# A nanobody against a YtkA-like domain

## The starting interface

The starting design is a nanobody whose binding loops, CDR1, CDR2 and CDR3, rest on strands and neighboring loops of a YtkA-like domain-containing protein from Tumebacillus. All structures and binding effects here come from calculation, not experiment.

Target: MKRMLWLIPALAALALTGCGSQKTEPLPAKPAVPTIVFATNPTPLHVNQEGSLTATVTVNTDPVKQATVEFEIWGDSDAANHEKLPAASDDNGHYSIKKTFAKADIYHVTIHTTTRDVHTMPTVEFQVAP

Starting nanobody: QVQLQESGGGLVQPGGSLRLSCAASGLTFSYYPMGWFRQAPGKEREFVAMISLSGSITDYADSVKGRFTISRDNGKNTVYLQMDSLKPEDTAVYYCAATLKVSSNMRGASDYDSWGQGTQVTVSS

The predicted pose of the binder on its target:
Amino acid sequence: MKRMLWLIPALAALALTGCGSQKTEPLPAKPAVPTIVFATNPTPLHVNQEGSLTATVTVNTDPVKQATVEFEIWGDSDAANHEKLPAASDDNGHYSIKKTFAKADIYHVTIHTTTRDVHTMPTVEFQVAP
Amino acid sequence: QVQLQESGGGLVQPGGSLRLSCAASGLTFSYYPMGWFRQAPGKEREFVAMISLSGSITDYADSVKGRFTISRDNGKNTVYLQMDSLKPEDTAVYYCAATLKVSSNMRGASDYDSWGQGTQVTVSS
């Protein structure tokens, strides 16, 4: 009675398919700059009525949930006086403050946004109406 | 509602100039960031320029930078596009656009919700 144990040394020929060029290419310091959408609620804001200022931070339409956002705000008629306010995260890519404005003006906001990989600070404008 | 009407298009020779105007009618023009887009036959509508509420922030497509100037007059409810050094590649229908949306990137046509009917610009010898 012969038991033939056939050892198949088939492993040597395919071992390298899994080690293809899936290696990371050099990671750029900022692989994608986030898109920042700014909104006020209401739009426009009104003098002496509390409103909200919200930055929505995305990369390729995906919310960036772990950013630090600071709003730097000044009005056209008082351009020397900048106010820096940290925004609160909702953990869903929205970063907001509540604020009441005493003066109707066009305001500027620089949105200081730090993600894991990138710092960006776009400046946009919003209206406060009487 | 904001309604937009473009004017100033026409036929011009290469190297020439045109000034487009976009008259806005509606409640409050100064609340709207404004843009210019263009569409050549068989192509998608493409970004040309944008301008902020005060006029202090502008952006341009690379293909027009240094040749085109966007401006606005909030007292006249009008946005302008000064087009200099025109090339045959600038031939298109030019559209004025408006939005209440504010973004760090205002180059997409989907960022704008109000549109004019367009004005034809033809650059040909």

Numbering runs sequentially along each chain, not by an antibody scheme. In CDR1, Y31 lies against target P44 and Q127. CDR2 gathers around target E125, while CDR3 follows target I36 to F38 and reaches P122 and V124.

Each variant makes replacements in the incumbent, the best nanobody so far, and is compared with it.

## Across the binding loops

What does L100->N do to a CDR3 leucine that rests on target T43?

Result: Computed binding goes down. Asparagine only grazes T43, and binder V102 loses target F38. The polar amide probably fits here less well than leucine.

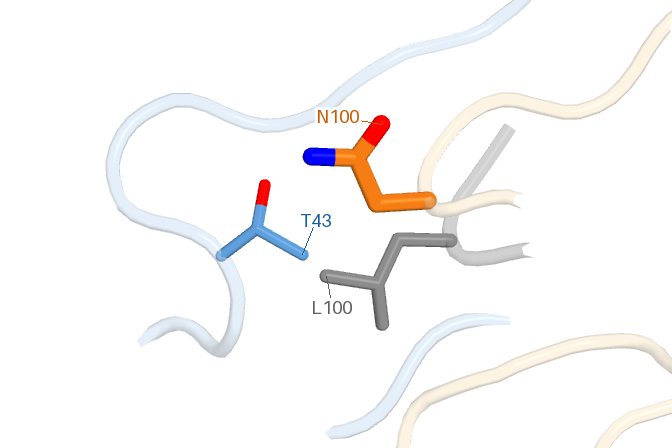
L100->N beside target T43, with the old side chain gray, the new one orange and target residues blue. Here and below, any dashes link polar atoms that lie close in one sampled model; a bond that most other predictions lack is treated as absent in the text.

What follows from Y31->F/L53->M/S56->P? Y31 touches target P44 and Q127, L53 touches target E125 and F126, and S56 hydrogen-bonds to E125.

Result: The variant scores far below the incumbent and cannot be placed reliably. Proline cannot donate serine's hydrogen bond, but any of the replacements could be responsible.

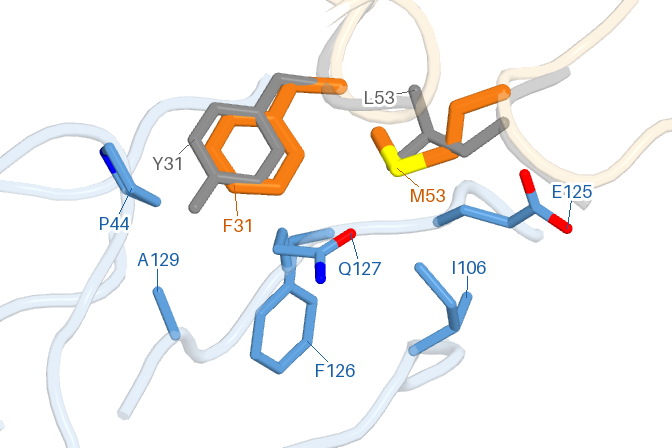
L53->M and Y31->F with target P44, I106, E125, F126, Q127 and A129.

How does CDR3 take S104->P/A109->P/D111->Y? S104 hydrogen-bonds to the backbone of target I36 and touches P122; the others make no lasting contact.

Result: The calculation favors this variant, which becomes the incumbent. P104 gives up the hydrogen bonds and nestles against target I36, P122 and V124. Y111 brushes target V37, P109 stays clear, and S103 now bonds to the target's F38 backbone. Nonpolar contact and a stiffer loop may help, though this variant cannot separate the replacements.

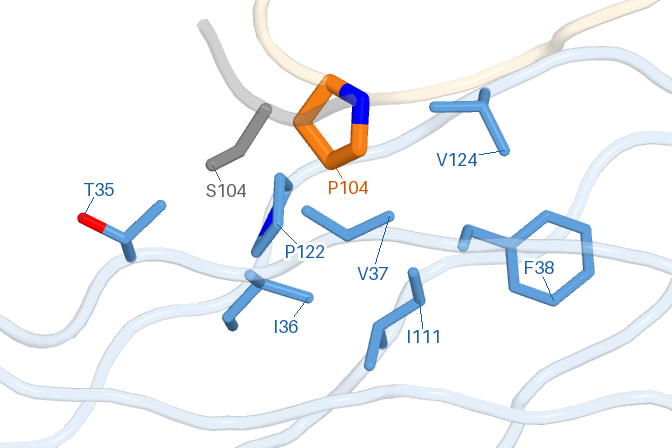
S104->P with target T35, I36, V37, F38, I111, P122 and V124.

What about L53->I/S56->R/S103->K? L53 lies along target E125 to Q127, while the serines hydrogen-bond to target E125 and the F38 backbone.

Result: Computed binding falls sharply. R56 forms a salt bridge with target D76 and a hydrogen bond with H108, but both serine bonds vanish. I53 loses target F126 and Q127, and K103 rests on target V37. The new charge pair apparently cannot offset the losses.

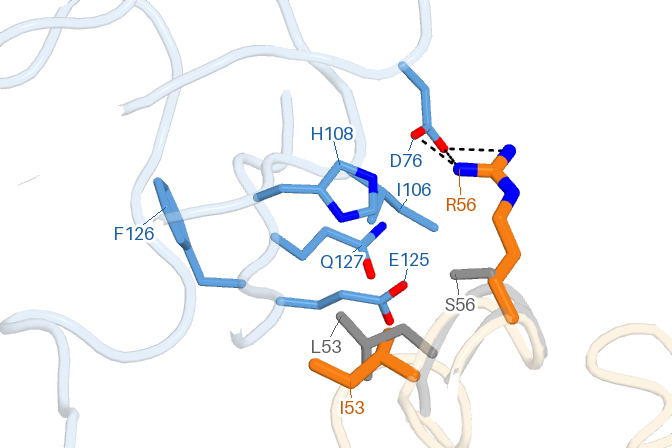
L53->I and S56->R with target D76, I106, H108, E125, F126 and Q127.

## CDR3 and its CDR2 neighbors

Does G108->P matter, at a CDR3 position with no lasting target contact?

Result: It is predicted to bind better and is carried forward. P108 also stays off the target, while binder S52 and L53 gain contact with target E125 and I106, respectively. Replacing flexible glycine may steady the loop.

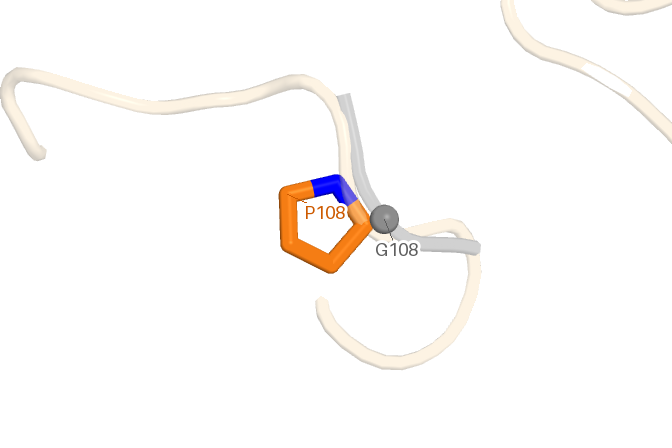
G108->P, with no target residue near enough to draw.

What happens with V102->K, where valine sits against target F38, E125 and F126?

Result: The calculation strongly disfavors it. Lysine touches target F38 and V124 and makes a backbone hydrogen bond with F38, but no salt bridge to E125. A long, charged side chain seems ill suited to this partly aromatic site.

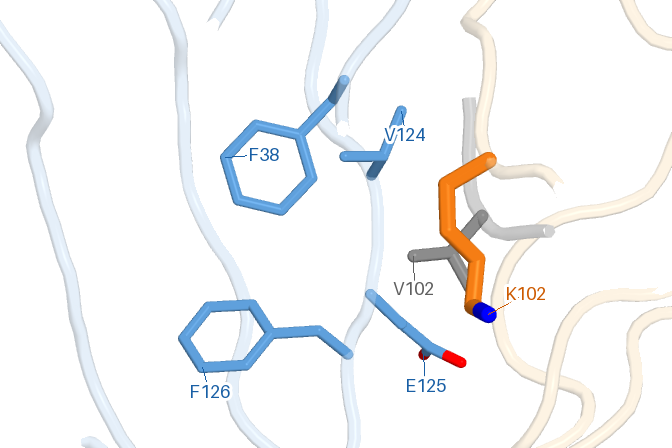
V102->K with target F38, V124, E125 and F126.

How does S56->N/S103->Y/P104->L fare? The serines bond to target E125 and F38, and the proline touches target I36, P122 and V124.

Result: It is predicted to bind far worse, with no dependable placement. Every new side chain is larger, so crowding is plausible, but the cause is unresolved.

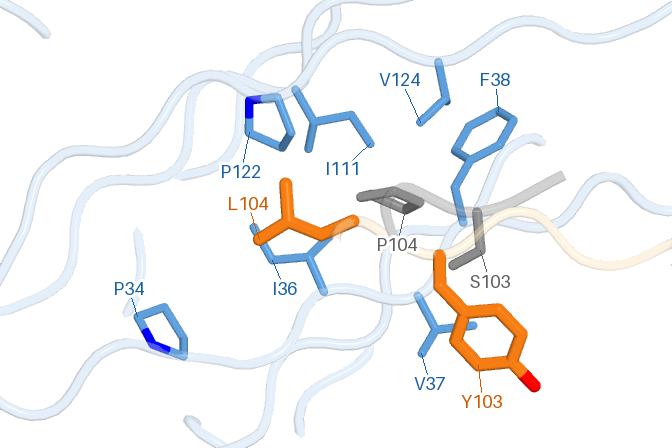
P104->L and S103->Y with target P34, I36, V37, F38, I111, P122 and V124.

And L53->I/S56->Y/P104->V? L53 touches target I106 and E125 to Q127, S56 bonds to E125, and P104 covers the target's I36 patch.

Result: This scores far below the incumbent. V104 keeps proline's partners, but positions 53 and 56 lose their hydrogen bonds to target E125. Those losses, or a looser CDR3, may be to blame.

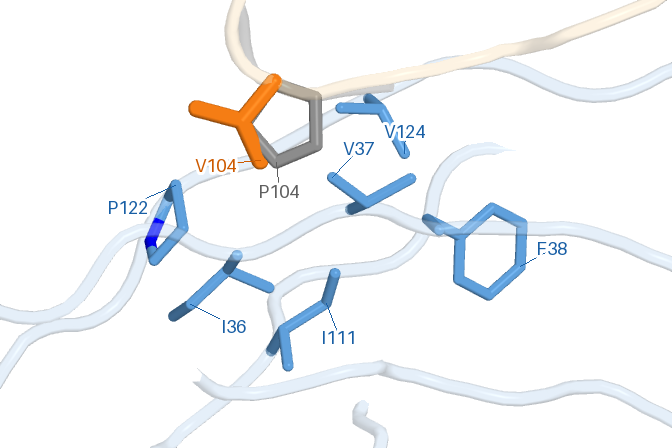
P104->V with target I36, V37, F38, I111, P122 and V124.

## CDR1 and the target's Q127 region

What comes of S30->T, where the CDR1 serine just grazes target Q127?

Result: Computed binding is essentially unchanged, and the incumbent stays. Threonine skims target I106 and Q127, probably too lightly to matter.

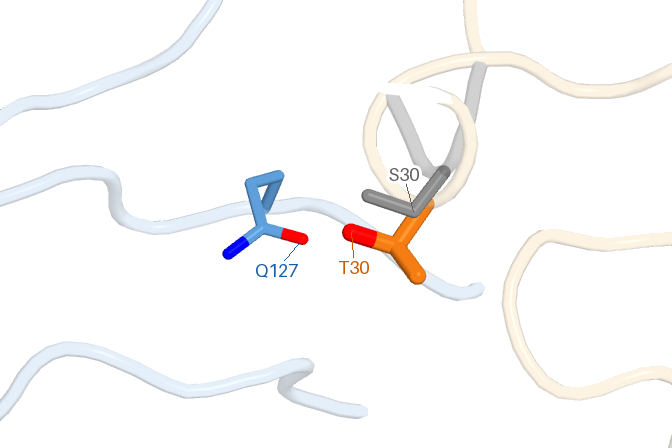
S30->T with target Q127.

What is the effect of Y31->H/L53->I/I57->S? Y31 touches target P44, Q127 and A129, L53 touches target I106 and E125 to Q127, and I57 covers target T123 to E125.

Result: Computed binding drops steeply. H31 shifts to target T43, I53 loses I106 and Q127, and S57 has no lasting contact. The combined loss of covered surface is a likely cause.

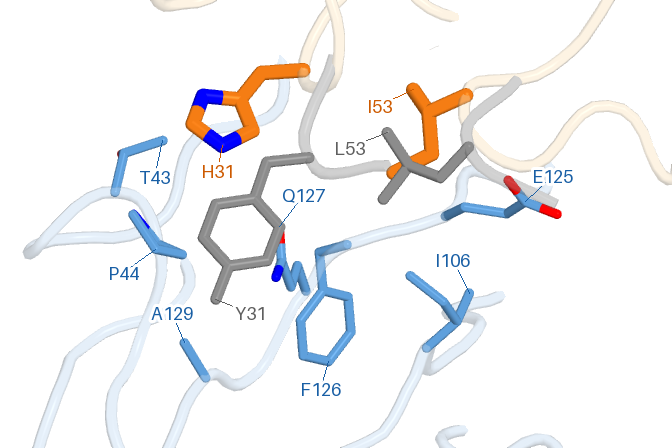
L53->I and Y31->H with target T43, P44, I106, E125, F126, Q127 and A129.

## The I36 patch and E125

What does P104->G do where the proline ring meets target I36, P122 and V124?

Result: The variant is strongly disfavored by the calculation. Glycine scarcely reaches those residues, and binder V102 loses target E125 and F126. Removing the ring probably costs both contact and rigidity.

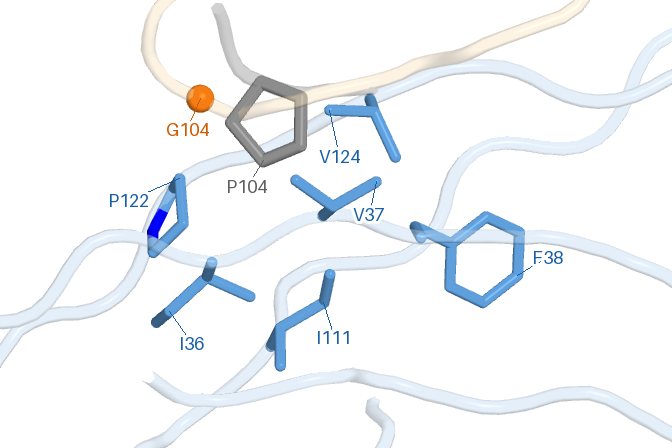
P104->G with target I36, V37, F38, I111, P122 and V124.

What about S52->P/S54->K/Y111->L? Both serines hydrogen-bond to target E125, and Y111 brushes target V37.

Result: It scores far below the incumbent and yields no trustworthy complex. Losing the hydroxyls around E125 may explain this, though no replacement is tested alone.

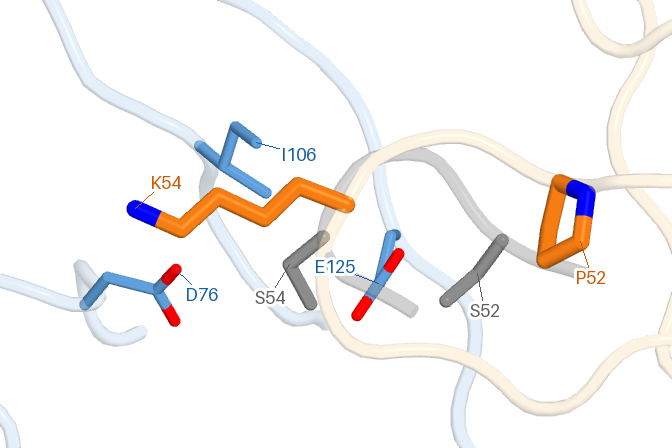
S54->K and S52->P with target D76, I106 and E125.

How does S54->Y/S56->D/P104->L compare? These serines also bond to target E125, while P104 occupies the target's I36 patch.

Result: Computed binding goes far down, and the position on the target is uncertain. Aspartate could repel E125, and the bulkier residues might not fit.

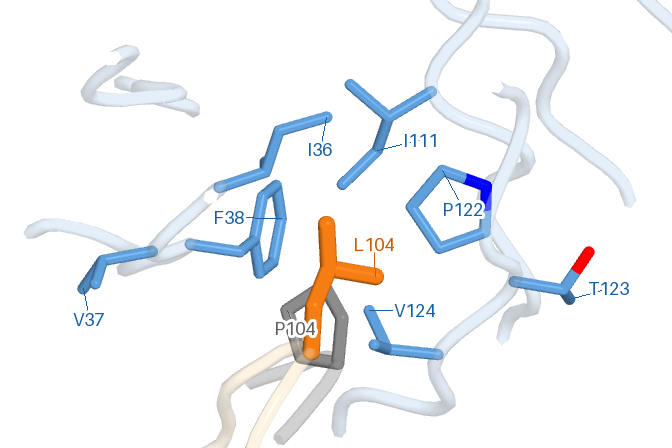
P104->L, with the variant laid onto the earlier design's pose, beside target I36, V37, F38, I111, P122, T123 and V124.

What if P104->S restores the starting residue in place of the ring touching target I36, P122 and V124?

Result: It is predicted to bind worse. Serine regains its hydrogen bonds to the target's I36 backbone but lacks the nonpolar contact with I36 and V124. This isolates a benefit of proline, whose shape and stiffness seem to outweigh those bonds.

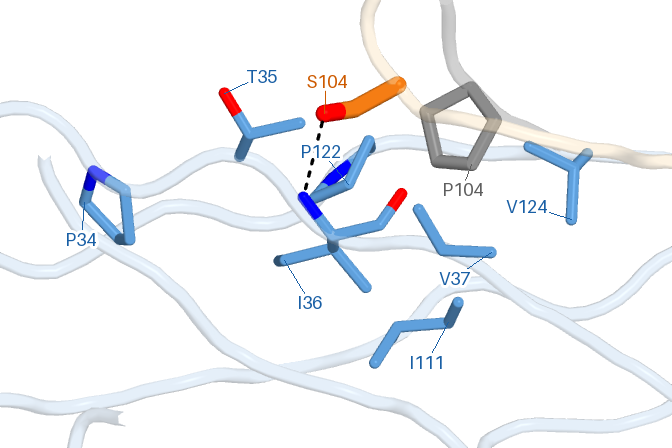
P104->S with target P34, T35, I36, V37, I111, P122 and V124.

## CDR1 and neighboring CDR2

What does Y31->T change, given tyrosine's contacts with target P44, Q127 and A129?

Result: The score falls far below the incumbent's. Threonine keeps P44 and hydrogen-bonds to Q127, but loses A129. The new bonds apparently cannot substitute for tyrosine's broad ring.

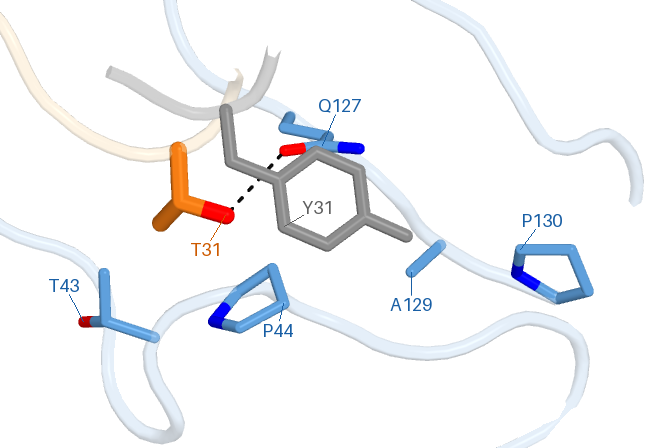
Y31->T with target T43, P44, Q127, A129 and P130.

How does P33->L fare at a CDR1 position without lasting target contact?

Result: Computed binding goes up, making this the incumbent. Leucine also stays off the target, so the contacts do not explain the gain.

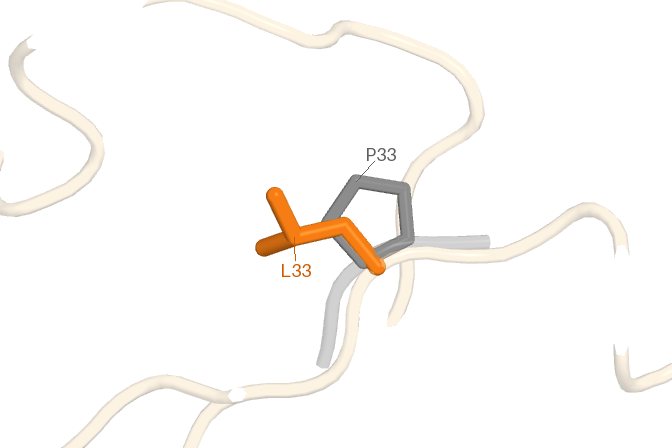
P33->L, with no target residue near enough to draw.

What happens with L53->Y? Leucine touches target F126 and Q127, and its backbone bonds to E125.

Result: The variant is predicted to bind far worse and finds no reliable seat. The larger ring may crowd the site and disturb CDR2's hold on E125.

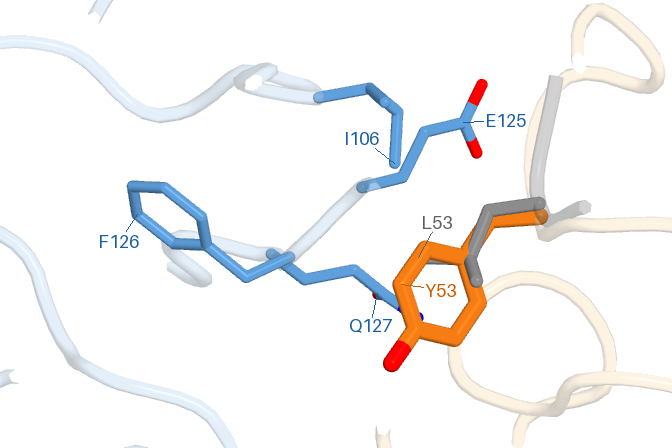
L53->Y with target I106, E125, F126 and Q127.

## What the target wants

The overall best design carries P33->L/S104->P/G108->P/A109->P/D111->Y. It is predicted to bind far better than the start, with a confidently modelled interface.

Final nanobody: QVQLQESGGGLVQPGGSLRLSCAASGLTFSYYLMGWFRQAPGKEREFVAMISLSGSITDYADSVKGRFTISRDNGKNTVYLQMDSLKPEDTAVYYCAATLKVSPNMRPPSYYDSWGQGTQVTVSS

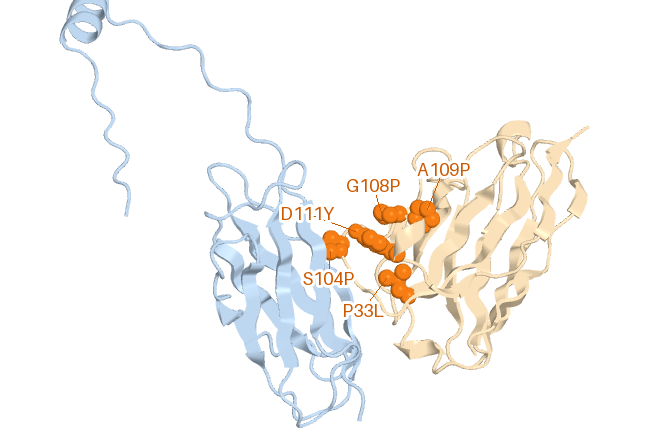
The final complex, with the target pale blue, the binder pale orange and side chains that differ from the start as orange spheres.

The predictions favor small hydroxyl side chains at binder positions 52, 54 and 56 around target E125, and at 103 against the target's F38 backbone, although these serines are only replaced in combinations. Nonpolar or aromatic side chains flank them: Y31 on target P44, Q127 and A129, L53 on F126 and Q127, I57 on T123 to E125, and V102 on F38 and F126. Proline is favored at 104, against target I36, P122 and V124. Away from direct contact, the calculation prefers binder P108 and L33.

The predictions argue against asparagine at 100, lysine at 102, tyrosine at 53, threonine at 31, and glycine or serine at 104. On this target, a new hydrogen bond or salt bridge is not expected to justify giving up a close existing fit.